The target is a predicted acyltransferase: MSVFKSKKGSTKIDSLIGQGTTVRGDISFSGGLRIDGTVIGRVSASDPKSGTLVISEKARIEGSVQCSHLIHNGEIIGPIEVAQYVELQTKARIKGDLSYKTLEMHAGAMIQGKLLHLSNGKQEEIDPASVATVEE

The starting minibinder is: SNDDFKKAARIVLLEDYGSDNYKISEPSAPVSRVIIDDDVGADEITAKNVTFKNEDGEEVTINTIFALVGDDILFIHNYDGIFYILEAEKL

Here is the predicted structure of the unmutated complex.
């Protein structure tokens, strides 16, 4: 029996769009979707509270994205709405606005657009130290 | 270079905040990762490319993330796979 879970949970992939595949149209998915290819259209989770999207280095999405959790290392052009958590890995490229609750951004990732924090409550002031984490 | 990071910050201050009358800090030590979460009650955070000519006449592009935090403006410059953080305090 193979155990893929970690202490923080793990990403289960239910569907895969492979490298060399181009989809022209919209994708509605549930559970986990990994994209290695190209999508021209909207990629949305049917239940945005639970959908996980994993976009690999060679993948490109031209349109829009809606999901709960995004792990991104490829290219997205268009608006991105992520209900909970975004991880932008070192090769990630985004042109468009990104909505999120928690954003983990690795150096090398590049964004051109607005970063729109989804807040459920009020925050008094932003402590500059709370915006950055030093790893070295 | 540190001069490039400060110059990118001044360009943003003029273009996005209307004045560069700020004291700009030295850039931070290298940072490889940042986390932005619920403790950020900021107004809009913007990320854009800032392009200019350095002192040698070479065109430089720095991907810059910036936001108003209290009365100060925080900058995260993304250069050559590394983050450098600095802030501008209004004079």

Every structure and binding effect discussed here comes from computation, not measurement.

## Positions 33 and 46

The binder's Arg33 lies against the target's Glu104 and His106, forming a salt bridge with the glutamate, while its Thr46 grazes target Gly113 and Lys114. What do the mutations arginine 33 to aspartate and threonine 46 to serine do to predicted binding?

It becomes weaker, so the starting design remains our incumbent, the best so far. Asp33 puts a negative charge beside Glu104. Trading attraction for repulsion is the likely cause, though the serine may contribute.

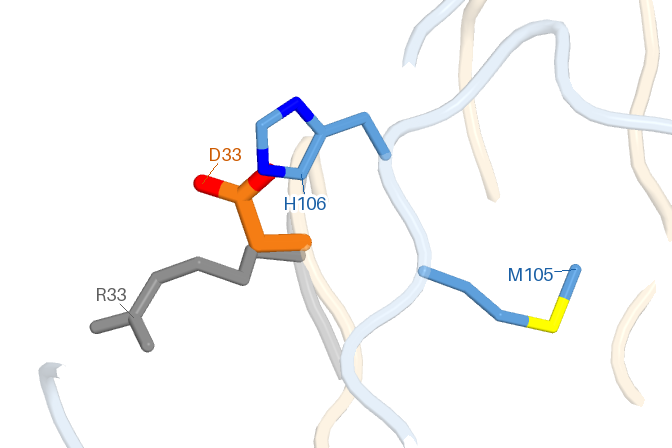
Arginine 33 to aspartate, overlaid near target Met105 and His106, with the old side chain gray, the new one orange and target residues blue. Here and below, any dashes link polar atoms that lie close in one sampled model; only those that persist from model to model count as bonds in the text.

## Positions 39 and 82

The binder's Asp39 and Ile82 only brush the target, at Ser130 and Ala107 respectively. Would aspartate 39 to serine, with isoleucine 82 to lysine, tighten or loosen the modelled grip?

Tighten it, and this mutant becomes the incumbent. Ser39 has no lasting contact and Lys82 still only brushes Ala107, so the contacts do not explain the gain.

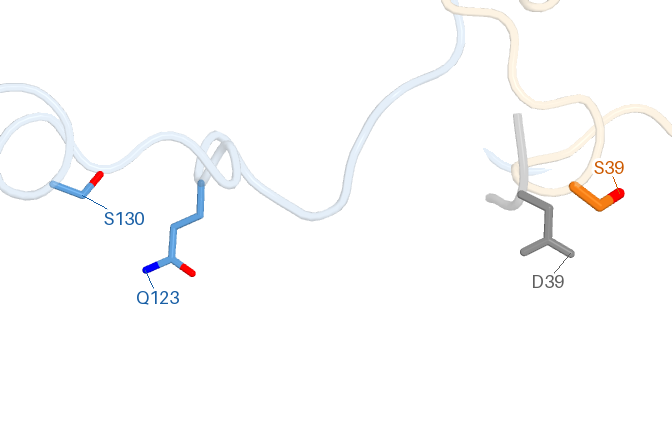
Aspartate 39 to serine, with target Gln123 and Ser130.

## Positions 35 and 45

The binder's Ile35 rests on target Glu104, and its Ile45 meets target Leu115 through packing and a backbone hydrogen bond. May I ask whether isoleucine 35 to alanine, with isoleucine 45 to threonine, is bad news for predicted binding?

Yes, very bad, and the incumbent stays. The mutant cannot be placed reliably on the target. Both mutations remove hydrophobic surface from interface strands, a plausible cost that we cannot divide between them.

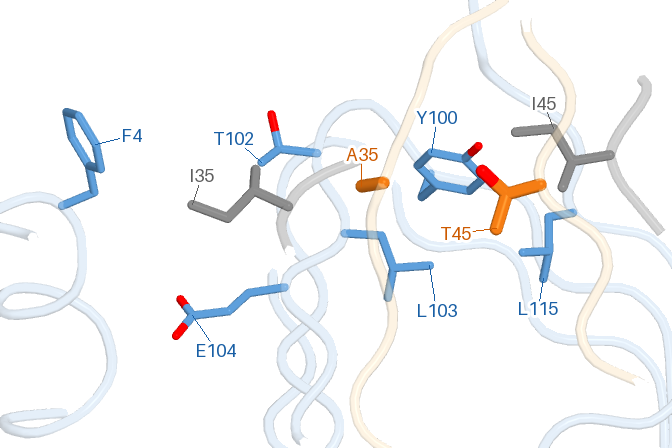
Isoleucine 35 to alanine and isoleucine 45 to threonine, laid onto the earlier pose near target Glu104 and Leu115.

## Positions 48 and 83

The binder's Lys48 hardly reaches target Ile111, whereas its Phe83 sits against target Met105, His106 and Ala107. If the binder carried lysine 48 to valine and phenylalanine 83 to glycine, would predicted binding get stronger?

No, it would weaken greatly, and neither mutation is kept. No trustworthy arrangement of the complex emerges. We may suspect the glycine, which removes an entire ring and generally destabilizes strands, but it is not tested alone.

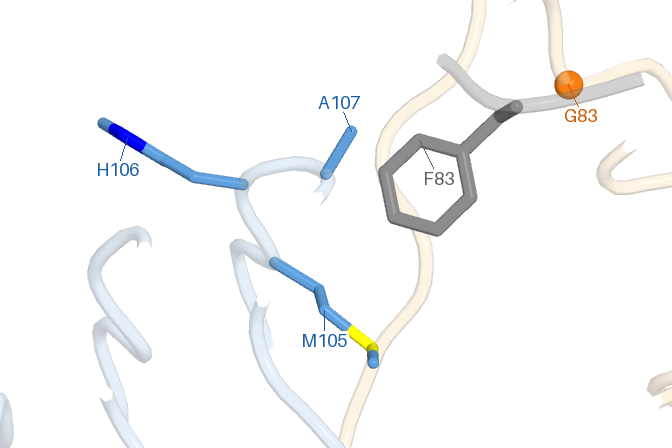
Phenylalanine 83 to glycine, laid onto the earlier pose beside target Met105, His106 and Ala107.

## Position 36

The binder's Ile36 nestles against target Tyr100 and Leu103, pairing backbones with the latter. What consequence does isoleucine 36 to tryptophan have for computed binding?

It weakens, and we keep the incumbent. Trp36 has the same partners, but the binder's Arg33 stops packing against target Glu104. Perhaps the double ring is bulky enough to shift the strand.

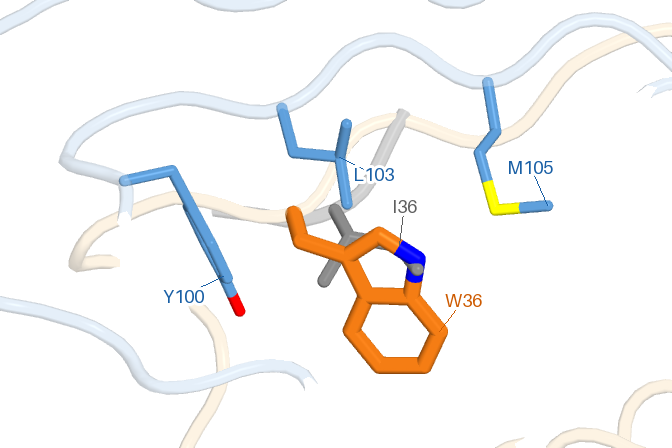
Isoleucine 36 to tryptophan, overlaid near target Tyr100, Leu103 and Met105.

## Positions 38 and 44

The binder's Asp38 touches and hydrogen-bonds to target His117, and its Glu44 forms a salt bridge with target Lys114. Would aspartate 38 to leucine, with glutamate 44 to valine, tighten or loosen the predicted grip?

Loosen it, by a lot, so both are dropped. Leu38 bonds to His117 through its backbone and reaches target Val131, while Val44 lies against target Lys114 and Leu116. The salt bridge is gone, and extra hydrophobic contact apparently cannot replace the acidic groups.

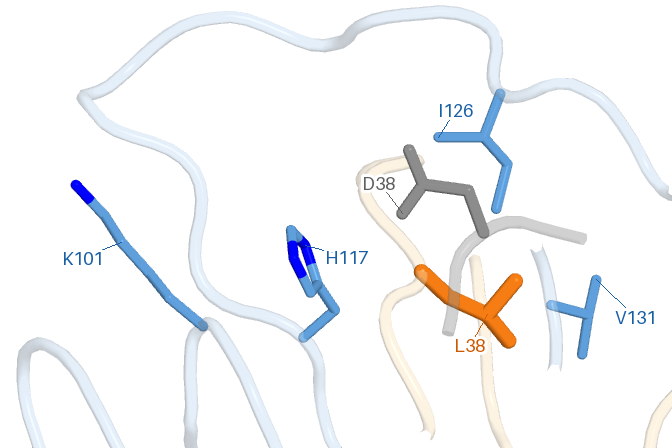
Aspartate 38 to leucine, with target His117, Ile126 and Val131.

## Position 44

Consider the binder's Glu44 alone, paired with target Lys114. Is glutamate 44 to arginine bad news for predicted binding?

Yes, and the glutamate stays. Arg44 finds no stable partner on the target. With only one mutation involved, we have better grounds to infer that a negative charge opposite the lysine matters.

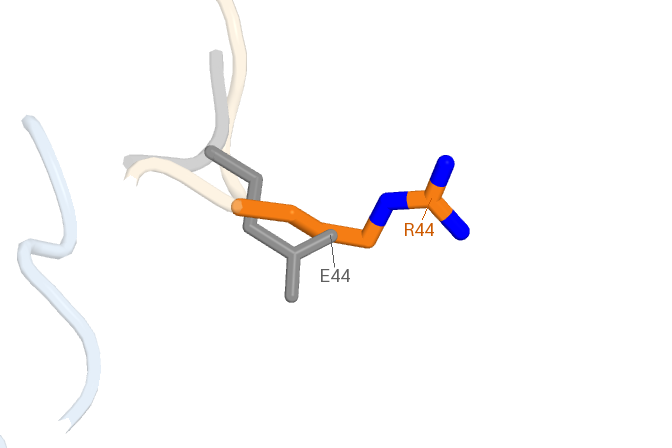
Glutamate 44 to arginine, overlaid, with no target residue close enough to draw.

## Positions 44 and 45

The binder's Glu44 and Ile45 engage target Lys114 and Leu115 respectively. With glutamate 44 to tryptophan and isoleucine 45 to tyrosine, would modelled binding get stronger?

No, it would be far weaker, and the incumbent stands. The binder's placement is too uncertain for us to read contacts. Losing the charge while accommodating two large neighbors may be too much for this strand.

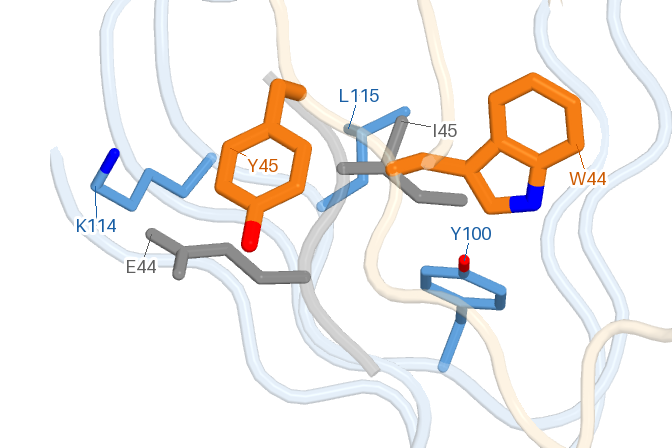
Glutamate 44 to tryptophan and isoleucine 45 to tyrosine, laid onto the earlier pose near target Tyr100, Lys114 and Leu115.

## Position 37

Asp37, in a binder loop, leans on target Thr102. What does aspartate 37 to glutamine do to predicted binding?

Essentially nothing, so we do not adopt it. Gln37 keeps that contact and adds a backbone hydrogen bond to target His117, and the binder's Val40 and Ile45 now meet target Ile126. Additional contacts need not mean a better design.

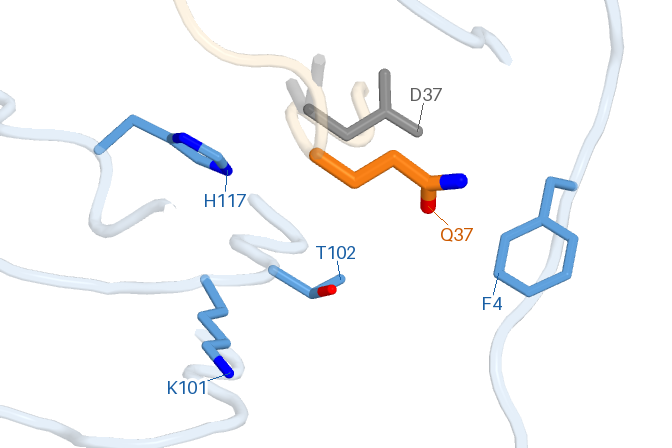
Aspartate 37 to glutamine, overlaid near target Lys101, Thr102 and His117.

## Positions 42 and 45

The binder's loop residue Ala42 has no regular partner, while its Ile45 lies against target Leu115. Would alanine 42 to serine, with isoleucine 45 to phenylalanine, tighten or loosen the computed grip?

Tighten it, and both join the incumbent. Phe45 preserves the packing and backbone bond with Leu115, and Ser42 skims target His117. Elsewhere, binder Asp43 gains a hydrogen bond to His117 and binder Ser32 meets target Glu136, though binder Arg33 loses its packing against target Glu104. The ring may cover the leucine better, but the credit belongs to the pair.

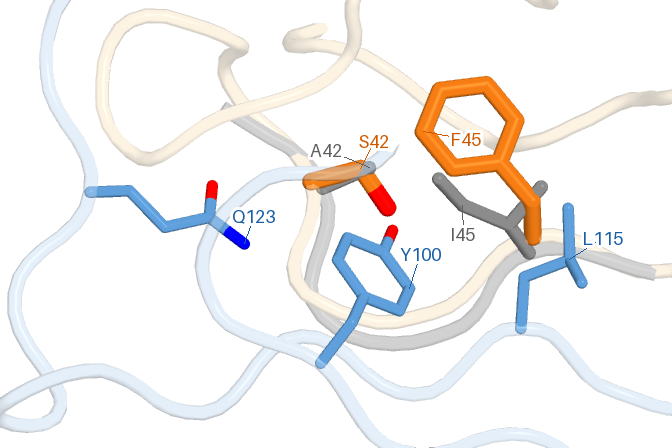
Isoleucine 45 to phenylalanine and alanine 42 to serine, overlaid near target Tyr100, Leu115 and Gln123.

## Position 36 again

Return to the binder's Ile36, beside target Tyr100 and Leu103. Would you call isoleucine 36 to phenylalanine bad news for predicted binding?

No, it is good news, and this mutant takes over as incumbent. Phe36 keeps the old contacts and extends to target Leu115. Binder Arg33 regains its packing against target Glu104, although binder Asp37 leaves target Thr102. A single ring seems to fit this hydrophobic patch better than either isoleucine or tryptophan.

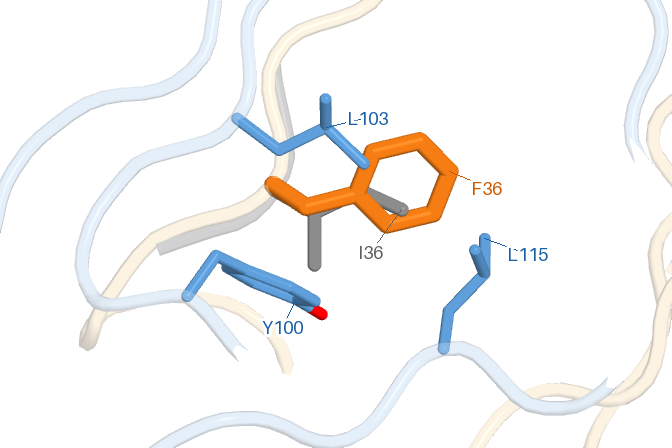
Isoleucine 36 to phenylalanine, with target Tyr100, Leu103 and Leu115.

## Position 47

The binder's Ala47 touches target Ile111 and pairs backbones with target Gly113. If we changed alanine 47 to leucine, would predicted binding get stronger?

No, it would weaken, so alanine stays. Leu47 adds contact with target Lys114 and Leu115, but the Gly113 bond disappears, as does the bond from binder Asn63 to the backbone of Ile111. The larger side chain probably wedges the chains apart locally.

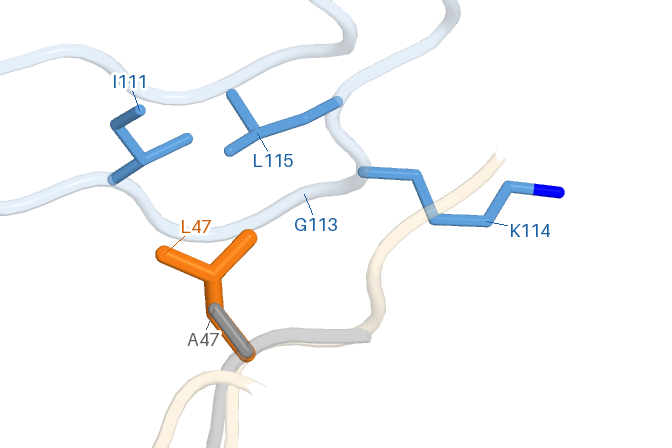
Alanine 47 to leucine, overlaid near target Ile111, Gly113, Lys114 and Leu115.

## Position 32

The binder's Ser32 makes a backbone hydrogen bond with target Ala107 and touches target Glu136. What consequence does serine 32 to asparagine have for modelled binding?

Little or none, and the incumbent remains. Asn32 loses the Glu136 contact but keeps the backbone bond, which may be what counts here.

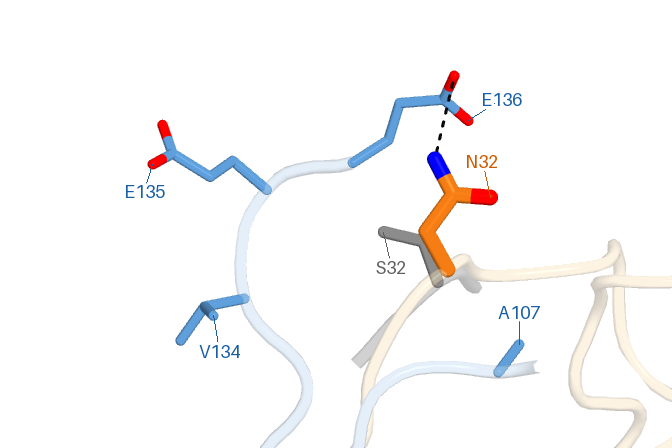
Serine 32 to asparagine, with target Ala107, Val134, Glu135 and Glu136.

## Positions 36 and 74

The binder's Phe36 sits among target Tyr100, Leu103 and Leu115, and its Leu74 just grazes target Val131. Would phenylalanine 36 to tyrosine, with leucine 74 to serine, tighten or loosen the predicted grip?

Loosen it, so neither is carried forward. Tyr36 retains its partners and adds Val131, while Ser74 has no persistent contact. The hydroxyl may be costly to bury, or the serine may unsettle the binder's fold; this mutant cannot tell us which.

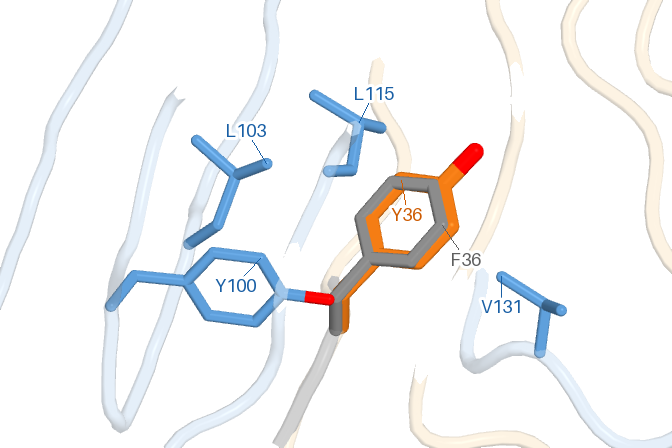
Phenylalanine 36 to tyrosine, with target Tyr100, Leu103, Leu115 and Val131.

## Positions 33 and 47

The binder's Arg33 now forms salt bridges with target Glu104 and Glu136 and a backbone bond with target Val134. Its Ala47 still meets target Ile111 and Gly113. Is arginine 33 to tyrosine, with alanine 47 to histidine, bad news for computed binding?

Yes, very bad, and the incumbent holds. Tyr33 lies against target Glu104 and His106 without those bridges or that bond. His47 bonds to the Ile111 backbone, but its Gly113 bond and binder Asn63's bond to Ile111 vanish. Lost charge and crowding probably both contribute.

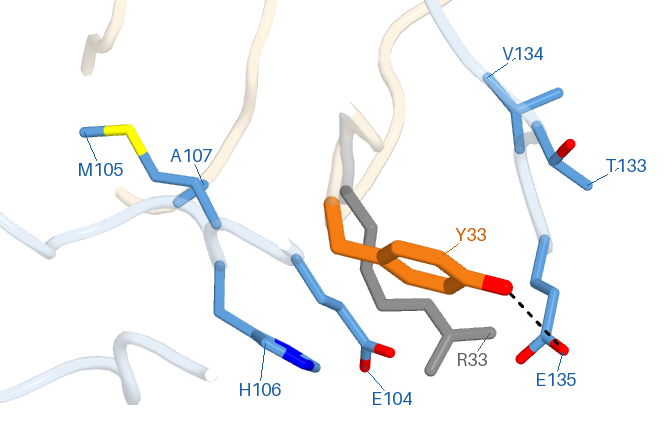
Arginine 33 to tyrosine, with target Glu104, His106 and Val134.

## Positions 34 and 36

The binder's Val34 pairs backbones with target Met105, and its Phe36 spans target Tyr100, Leu103 and Leu115. With valine 34 to proline and phenylalanine 36 to leucine, would predicted binding get stronger?

No, it would weaken, and we keep neither. Both new residues pack against Met105, but Leu36 misses Leu115, and binder Glu44 no longer rests on target Lys114. Pro34 retains a backbone bond, yet proline cannot donate one and generally suits strands poorly. Either mutation could be responsible.

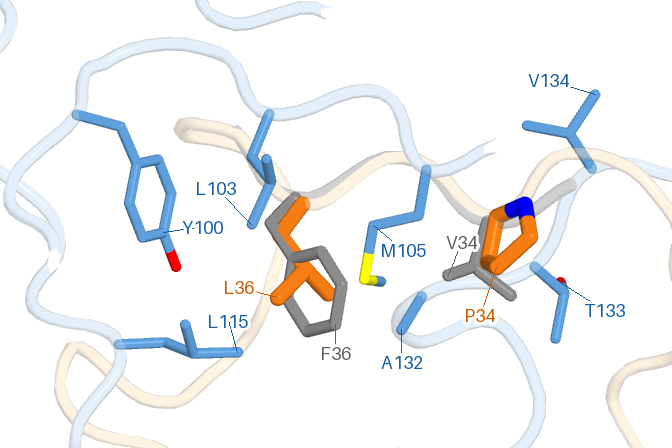
Phenylalanine 36 to leucine and valine 34 to proline, with target Tyr100, Leu103, Met105 and Leu115.

## Positions 44 and 47

Recall the binder's Glu44, bridged to target Lys114, and its Ala47, against target Ile111. What do glutamate 44 to lysine and alanine 47 to leucine do to predicted binding?

It becomes much weaker, leaving the incumbent in place. Lys44 still touches target Lys114 and Leu116, but without a salt bridge. Leu47 keeps the backbone bond to target Gly113 this time, yet binder Asn63 again loses its bond to Ile111. Charge reversal likely compounds the crowding.

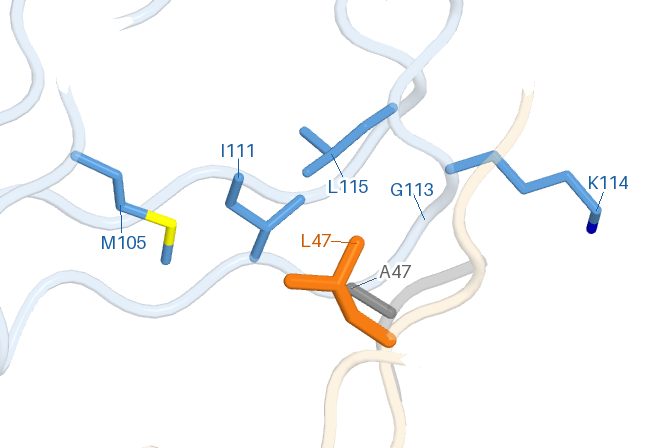
Alanine 47 to leucine, with target Ile111, Gly113, Lys114 and Leu115.

## What the target wants

The best design overall is the incumbent established by isoleucine 36 to phenylalanine: SNDDFKKAARIVLLEDYGSDNYKISEPSAPVSRVIFDDSVGSDEFTAKNVTFKNEDGEEVTINTIFALVGDDILFIHNYDGKFYILEAEKL

It differs from the start by Phe36, Ser39, Ser42, Phe45 and Lys82. Its interface is modelled with confidence, and it is predicted to bind far better than the starting design.

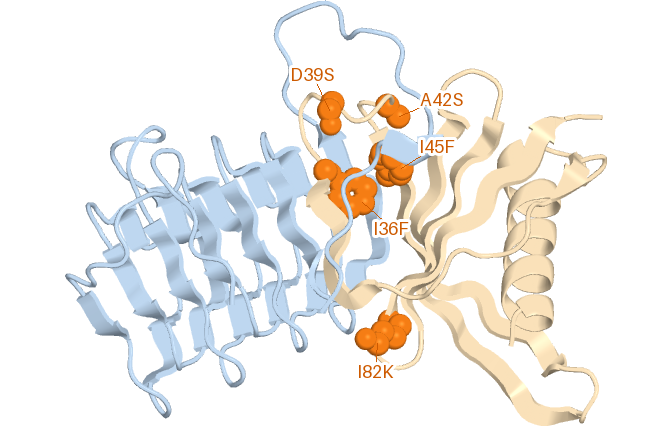
The whole final complex, with the target pale blue, the binder pale orange and side chains that differ from the start as orange spheres.

The predictions favor two binder strands that pair backbones with the target: positions 32, 34 and 36 with target Ala107, Met105 and Leu103, and positions 45 and 47 with target Leu115 and Gly113. Along these strands, single mutations support phenylalanine at 36 for the hydrophobic patch, glutamate at 44 opposite target Lys114, and a small alanine at 47.

Paired mutations, which are less conclusive, support arginine at 33 for target Glu104 and Glu136, isoleucine at 35, aspartate at 38 beside target His117, and phenylalanines at 45 and 83. The predictions argue against removing or reversing the paired charges, stripping away hydrophobic side chains at the interface, oversizing position 36 or enlarging position 47, even when the substitute touches more of the target.